The target was a bacteriocin-protection protein of the YdeI or OmpD-associated family from Pricia antarctica, possibly a single domain of it.

Target sequence: MIFKVRPGRYTVPNFGHLDTRNEVSDERYLELYENPAFPWIEPTDQKNTLAFLKKQKMSVKRISNLILKAKSPEEIEMLMKLNDSRTLKNLAETRLAAFM

The binder was a nanobody (VHH) of 125 residues, numbered sequentially along the chain rather than by an antibody scheme.

Starting design: QVQLVESGGGSVQAGGSLRLSCAASGKTDSVRIAGWFRQAPGKEREGVAALRTVIGTTYYADSVKGRFTVSLDNAKNTVYLQMNSLKPEDTALYYCAASSRHSRDLLNPGNMQYWGQGTQVTVSA

Predicted starting complex, target first:
């Protein structure tokens, strides 16, 4: 598993119904990870989650949205390994300040 | 847990260049900020240039902006300070420093956990 979701049953805006007792594909979990209305998802293992995200060839905009949603300095740092653009560095710096 | 060793100091005439190196060993994968500080005789230790090791953002004292560049080689666990257009007022003992914790002010010596022993830079008129 590359994402960990808090156990439960959810109705998620722009996604639909989720019951964590059912099998869910990594691609469906990525939709949840990118969904700003769903905060109950996090990487299970930074190395494995990073490898999965690198394969997605994510745009700067998609990575920016994940940095805005990130819940820890470690998650921000993982996401910055996907792309090191000046735009992302500035955003990461602003977000990192919230944890200091 | 982290050891820092500076090298590259020396004497140079005003307008010259030097490159300082700071080799890190030990638990280097835990380091989140690193940078360079200096202390001239009779003055307080001051921050010169620093960076966040993963995110890559850099910070400079106003007195060195445009002349000095801090950089990191992850493969060698080495932080560099490229010093160009050197002035006599840059004369100081230069220290490498690092921390495993993020902070708001990377140029504050109080935020650093690990220190090197320093390397002397002397700039003559």
């Amino acid at each position: 598993m590359i994402f960990k979701v808090r156990p439960g049953r959810y109705t998620v805006p722009n996604f639909g119904h989720l019951d964590t007792r059912n099998e869910v594909s990594d691609e469906r979990y990525l939709e949840l990870y990118e969904n700003p209305a769903f905060p109950w998802i996090e990487p299970t293992d930074q190395k494995n989650t990073l490898a999965f995200l690198k394969k997605q060839k994510m745009s700067v905009k998609r990575i920016s949205n994940l940095i805005l949603k990130a819940k820890s300095p470690e998650e921000i740092e993982m996401l910055m390994k996907l792309n090191d653009s000046r735009t992302l560095k500035n955003l990461a710096e602003t977000r990192l300040a919230a944890f200091m | 847990q982290v050891q820092l060793v500076e090298s590259g100091g020396g004497s140079v005439q005003a307008g010259g260049s030097l490159r300082l190196s700071c080799a890190a060993s030990g638990k280097t994968d835990s380091v989140r900020i690193a940078g360079w500080f200096r202390q001239a005789p009779g003055k307080e230790r001051e921050g010169v240039a620093a960076l966040r090791t993963v995110i890559g953002t850099t910070y400079y004292a106003d007195s060195v902006k445009g002349r000095f560049t801090v950089s990191l080689d992850n493969a060698k666990n080495t932080v560099y300070l490229q010093m160009n257009s050197l002035k006599p007022e840059d004369t100081a003992l230069y220290y490498c420093a690092a921390s495993s914790r993020h902070s708001r002010d990377l140029l504050n010596p109080g935020n650093m956990q690990y220190w090197g022993q320093g390397t002397q830079v002397t700039v003559s008129a």

The site was a largely helical surface of the target, comprising Pro73, Ile76, Glu77, Met80, Lys81, Lys89, Ala92, Glu93, Leu96 and Ala97, together with Met100 in a loop at the end of the chain. It thus mixed acidic and basic side chains with nonpolar ones. The starting binder approached it with Arg32 in CDR1, with Arg52, Val54, Ile55, Thr57 and Tyr59 in CDR2, and with His102 and Arg104 in CDR3. All structures and outcomes described here were predicted by computation, and none was tested experimentally.

The first variant carried H102Y, which was predicted to make binding much weaker. In CDR3, His102 had hydrogen-bonded to the target's Glu77 while resting against Leu96. With tyrosine, the binder could not be placed reliably. The longer side chain may have been unable to satisfy the carboxylate and fit beside the leucine at once.

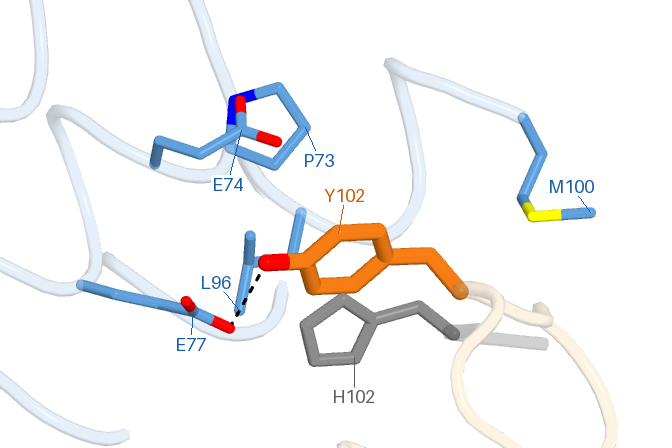
H102Y is shown with the old side chain in gray, the new one in orange and nearby target residues, including Glu77 and Leu96, in blue. The close-ups each come from a single predicted structure, whose polar contacts are dashed; some don't hold up in repeat predictions, and the text doesn't count them.

Under G56T and R104Y together, the modelled interface became far weaker. The binder's Gly56 had only grazed the target's Lys89, whereas Arg104 had lain against Met100 and hydrogen-bonded to the backbone of Ala97 and Met100. No dependable binding arrangement emerged, and this variant alone could not apportion the loss between the replacements.

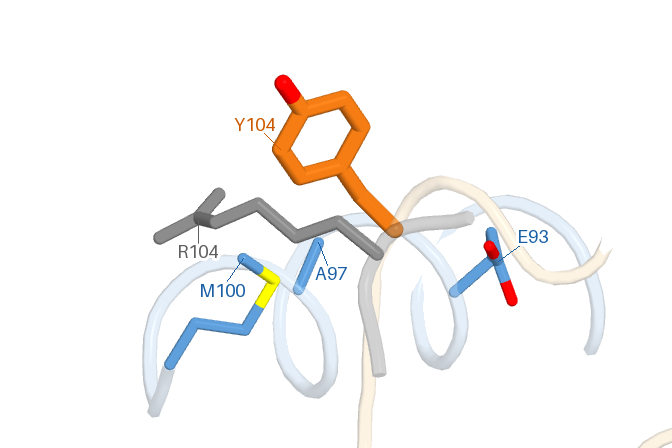
R104Y is shown near the target's Glu93, Ala97 and Met100.

Relative to the best design so far, G56I with Y59Q greatly weakened the predicted association. This CDR2 pair put a branched side chain where glycine had none and removed the tyrosine that hydrogen-bonded to the target's Glu93. The resulting complex was too uncertain to interpret. Crowding at position 56, loss of the ring at 59, or both could have been responsible.

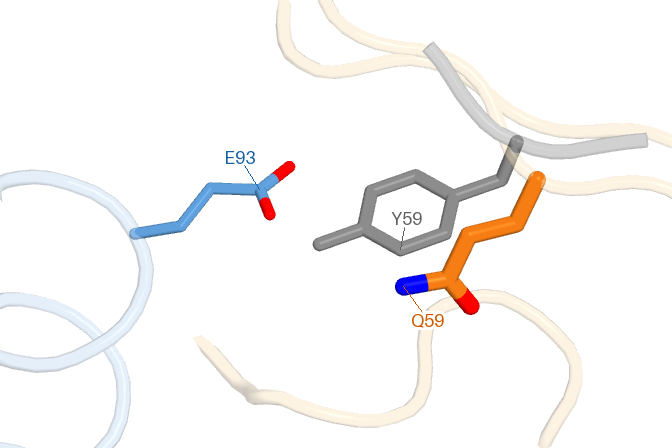
Y59Q is shown beside the target's Glu93.

When introduced into CDR3, S103A severely impaired computed binding. Serine and alanine alike made only marginal contact with the target's Met100. Elsewhere, the binder's Arg104 lost its hydrogen bond to the Met100 backbone, and Ile55 exchanged contact with Glu77 for contact with Leu96. These shifts did not readily explain so large an effect, although the serine hydroxyl may have helped to shape the loop.

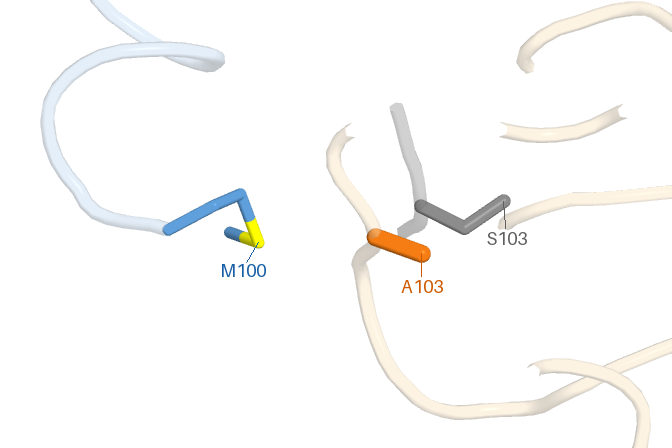
S103A is shown beside the target's Met100.

When R52Y with V54A was compared with the best design so far, the predicted advantage lay heavily with the existing design. Arg52 had formed a salt bridge with the target's Glu93 and packed against Glu93 and Leu96, while Val54 had rested on Glu77. The variant, whose position on the target was unresolved, gave up both a complementary charge and some nonpolar bulk.

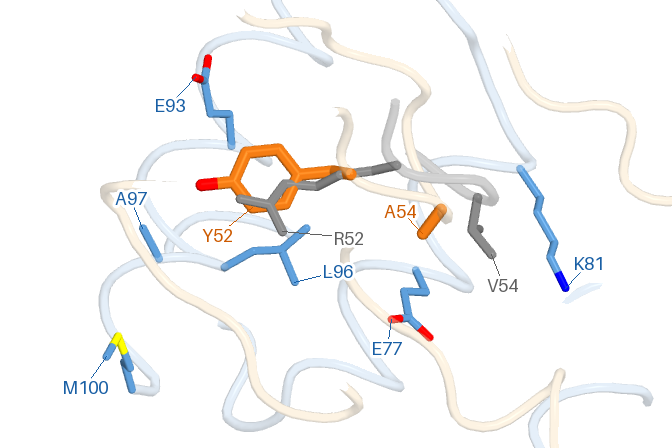
R52Y and V54A are shown with target residues including Glu77, Glu93 and Leu96.

With the same baseline, R32H and R52Y sharply lowered predicted affinity. The binder's Arg32 had been paired with Glu77, and Arg52 with Glu93. Neither tyrosine nor a mostly neutral histidine would be expected to reproduce those salt bridges, which may be why no credible complex was obtained.

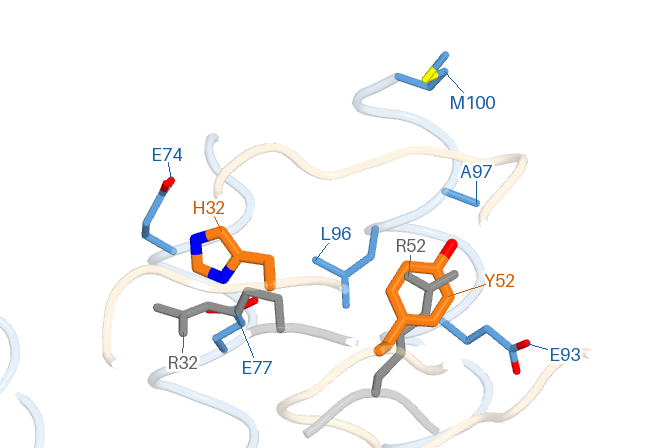
R32H and R52Y are shown with target residues including Glu77 and Glu93.

R104Y on its own was predicted to make binding much weaker. The arginine's contacts with the target's Ala97 and Met100 gave way to an ill-defined complex, so this replacement was damaging even without G56T. A rigid aromatic ring may have fitted poorly where a slender, flexible side chain had followed the end of the target chain.

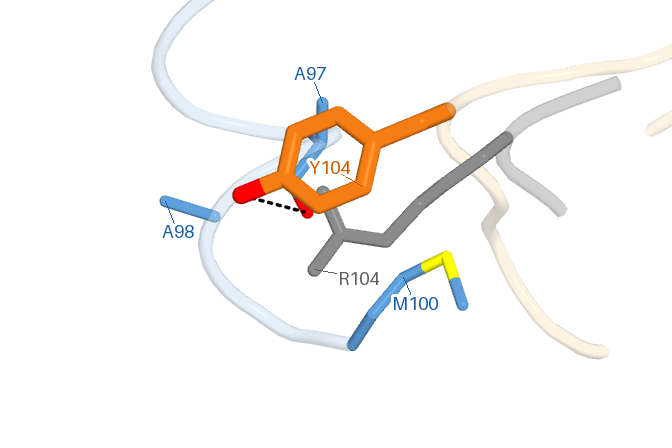
R104Y is shown near the target's Ala97, Ala98 and Met100.

Under R52W, the interface was expected to become far weaker. Tryptophan offered ample surface for the target's Leu96 but no charge for Glu93, and the binder found no convincing placement. Arginine probably suited this spot because its aliphatic stem could pack while its tip paired with the glutamate.

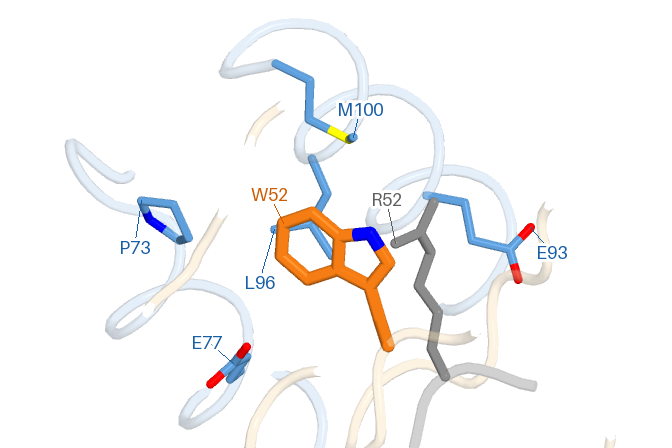
R52W is shown with target residues including Glu93 and Leu96.

Relative to the best design so far, T57H did not appreciably alter the predicted association. Thr57 had packed against the target's Lys89 and Glu93 and hydrogen-bonded to the latter. Histidine still touched Glu93 but bonded to Asn90 instead, and the binder's Ile55 gained contact with Glu93. The exchange appeared roughly even, and threonine was retained.

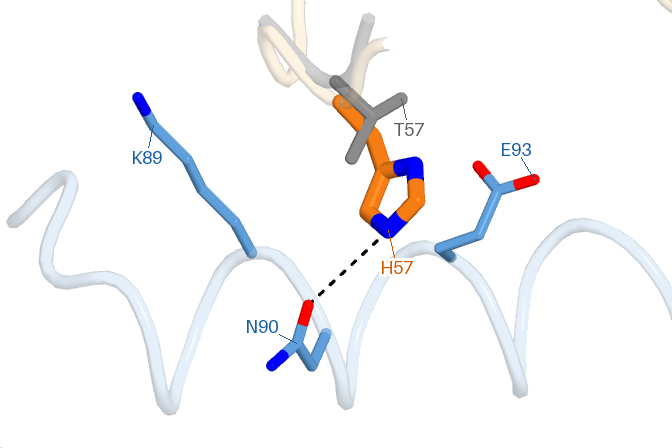
T57H is shown near the target's Lys89, Asn90 and Glu93.

When introduced into CDR2, V54I improved predicted binding. Valine had packed against the target's Glu77, and isoleucine kept that contact while also reaching Lys81, although the binder's Thr57 no longer lay against Lys89. The added carbon plausibly covered more of the aliphatic portions of these charged target side chains. This variant became the best design so far.

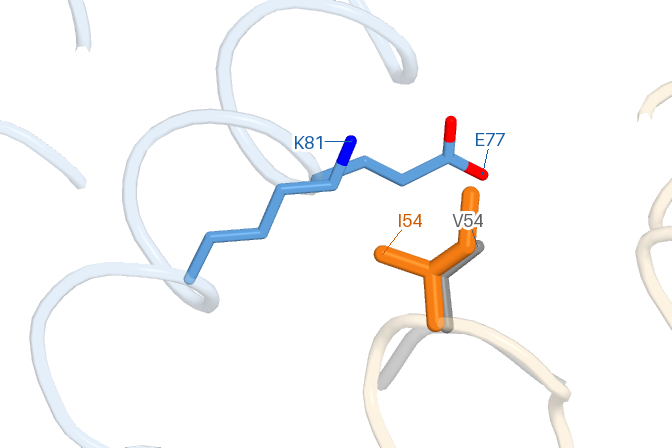
V54I is shown beside the target's Glu77 and Lys81.

In the comparison of T57S plus Y59W with that design, the predicted advantage went to the variant. Serine preserved the threonine's hydrogen bond and packing with the target's Glu93. Tryptophan lost the tyrosine's hydrogen bond to the same residue but continued to pack against it, perhaps more effectively with its broader ring. The individual contributions could not be separated here, and both replacements were carried forward with Ile54.

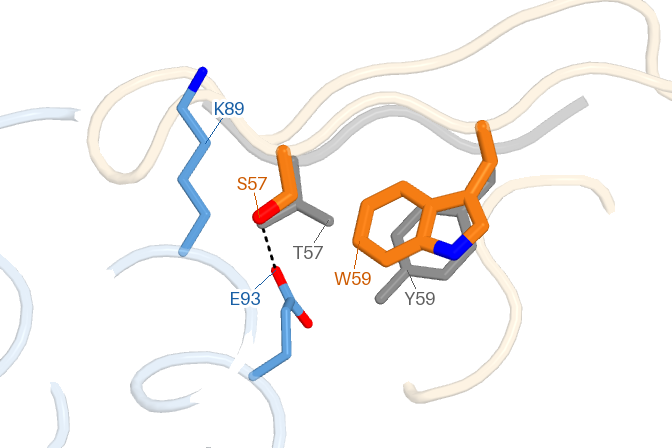
T57S and Y59W are shown near the target's Lys89 and Glu93.

With this updated design as the baseline, R32Y markedly lowered computed affinity. The replacement removed the CDR1 salt bridge to the target's Glu77 and left the binder without a trustworthy orientation. A neutral phenol was apparently a poor substitute for a positive charge facing this carboxylate.

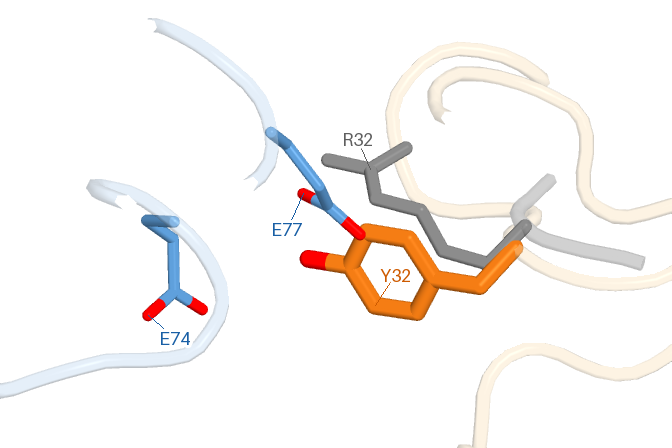
R32Y is shown near the target's Glu74 and Glu77.

I54L with R104S was predicted to make binding much weaker. Leucine moved the branch point of the side chain that had rested on the target's Glu77, and serine was probably too short to reproduce the arginine's contacts with Ala97 and Met100. The complex was poorly determined, and either replacement might have been the cause.

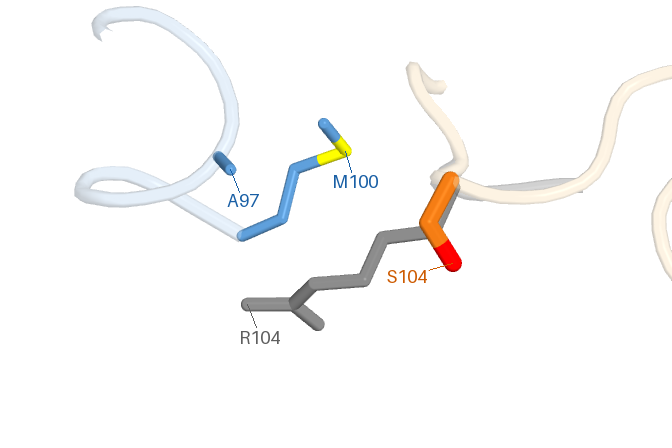
R104S is shown near the target's Ala97 and Met100, with the variant superimposed on the earlier design's pose.

Under I55N and G56E, the modelled interface became far weaker, with no reliable geometry to examine. The binder's Ile55 had packed against the target's Glu77 and Met80, and a polar amide would be expected to suit the methionine less well. Glutamate at 56 might in principle have paired with Lys89, but it also added bulk and negative charge to a loop that faced acidic residues.

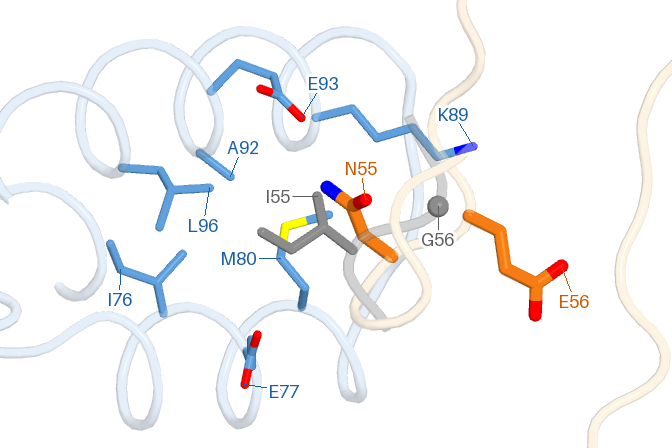
I55N and G56E are shown with target residues including Glu77, Met80 and Lys89, with the variant superimposed on the earlier design's pose.

Relative to the best design so far, R32N with S57N greatly weakened the predicted association. The pair altered the binder's salt bridge partner for Glu77 and its hydroxyl donor to Glu93, and the placement became uncertain. Loss of Arg32 could have sufficed, given the result with R32Y, so little could be concluded about asparagine at 57.

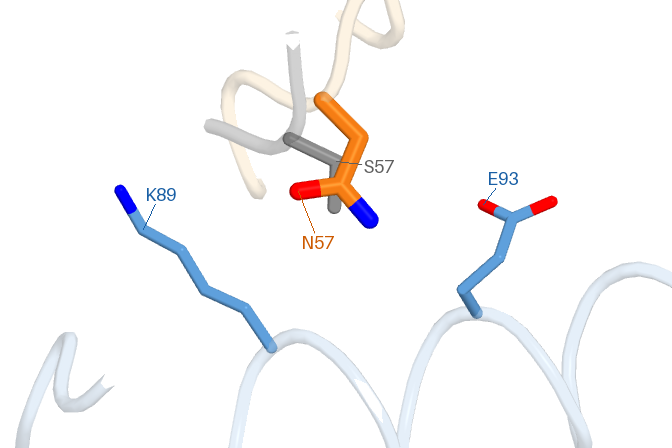
S57N is shown near the target's Lys89 and Glu93.

When introduced alone, the reversion W59Y impaired predicted binding. Tyrosine recovered its hydrogen bond to the target's Glu93, but the packing supplied by tryptophan was lost. With serine at 57, tryptophan was therefore the preferred residue. Its broad surface may have been worth more than a further hydrogen bond to a glutamate already engaged by the binder's Arg52 and Ser57.

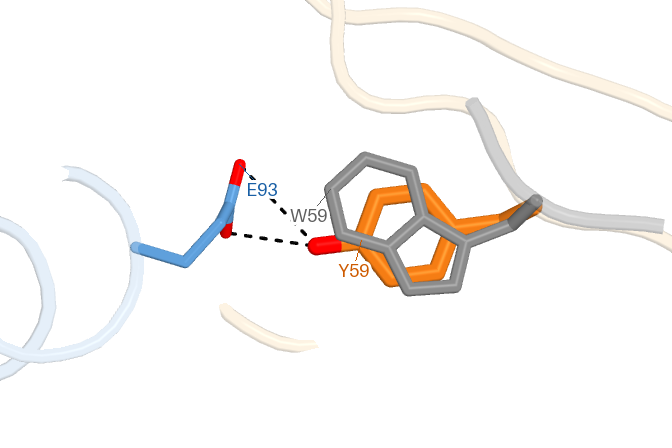
W59Y is shown beside the target's Glu93.

The comparison of R104Q with the best design so far ended in a predicted near tie. Glutamine kept the packing against the target's Met100 but lost the backbone hydrogen bonds, while the binder's Ile55 gained contact with Ala92. Neither those bonds nor the positive charge seemed essential, which suggested that tyrosine had fared badly here because of its shape. Arginine was retained.

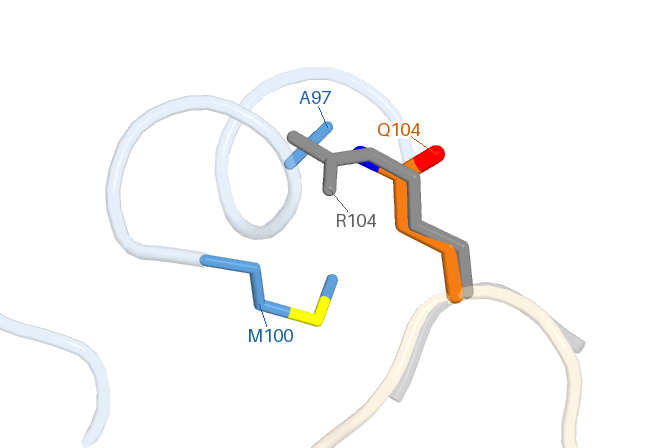
R104Q is shown near the target's Ala97 and Met100.

With the baseline unchanged, I54V and W59Y together lowered predicted affinity by a wide margin. Valine still touched the target's Glu77, and tyrosine again traded packing for a hydrogen bond to Glu93. New contacts of the binder's Arg32 with Glu77 and Ile55 with Ala92 did not compensate. The loss exceeded that from W59Y alone, consistent with the earlier preference for isoleucine at 54.

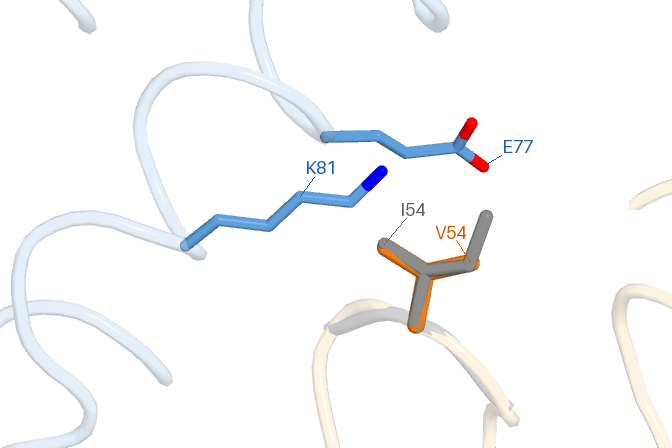
I54V is shown beside the target's Glu77 and Lys81.

G56D was predicted to make binding much weaker. Whereas glycine had scarcely reached the target's Lys89, aspartate formed a salt bridge with it, and the binder's Ile55 gained contacts with Ala92 and Leu96. The contacts thus did not account for the outcome. Every variant that replaced Gly56 fared badly, so the loop may have needed glycine's backbone freedom, although only this variant tested the position alone.

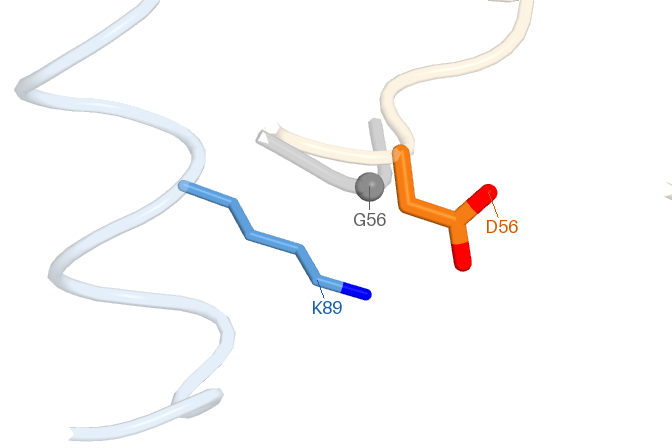
G56D is shown beside the target's Lys89.

The best design overall carried V54I, T57S and Y59W, all in CDR2. It was predicted to bind far better than the starting design, and its interface was modelled with confidence.

Final design: QVQLVESGGGSVQAGGSLRLSCAASGKTDSVRIAGWFRQAPGKEREGVAALRTIIGSTWYADSVKGRFTVSLDNAKNTVYLQMNSLKPEDTALYYCAASSRHSRDLLNPGNMQYWGQGTQVTVSA

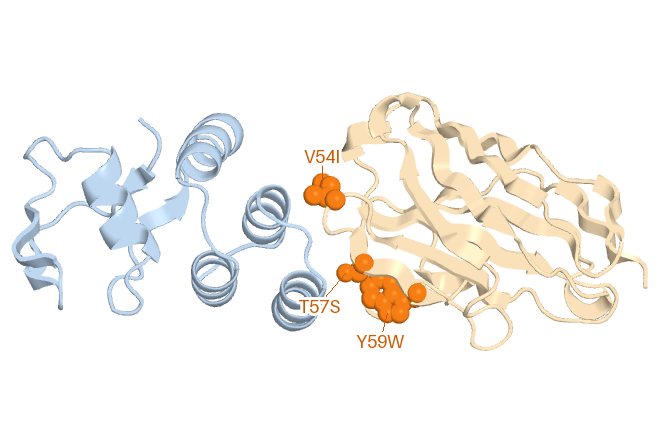
The whole final complex is shown with the target in pale blue, the binder in pale orange and the side chains that differ from the start as orange spheres.

Overall, the predictions favored a binder that met each of the target's two central glutamates with an arginine and surrounded it with polar and packing contacts. Glu77 was served by a salt bridge from Arg32, a hydrogen bond from His102 and packing from Ile54 and Ile55, the last of which also covered Met80. Isoleucine was preferred to valine at 54, although its contact with Lys81 did not persist in the final model. Glu93 was served by Arg52, which also lay against Leu96, by a hydroxyl at 57 and by the large ring of Trp59. Histidine at 57 did about as well as threonine. Near the target's Met100, the predictions favored keeping Ser103 and a long, flexible side chain at 104, either arginine or glutamine.

The predictions argued against replacing Arg32 or Arg52 with uncharged residues, placing tyrosine at 102 or 104, and adding a side chain at Gly56, even one able to pair with Lys89. The changes they rewarded were conservative ones in CDR2 that left the salt bridges intact and supplied somewhat more nonpolar surface beside the glutamates.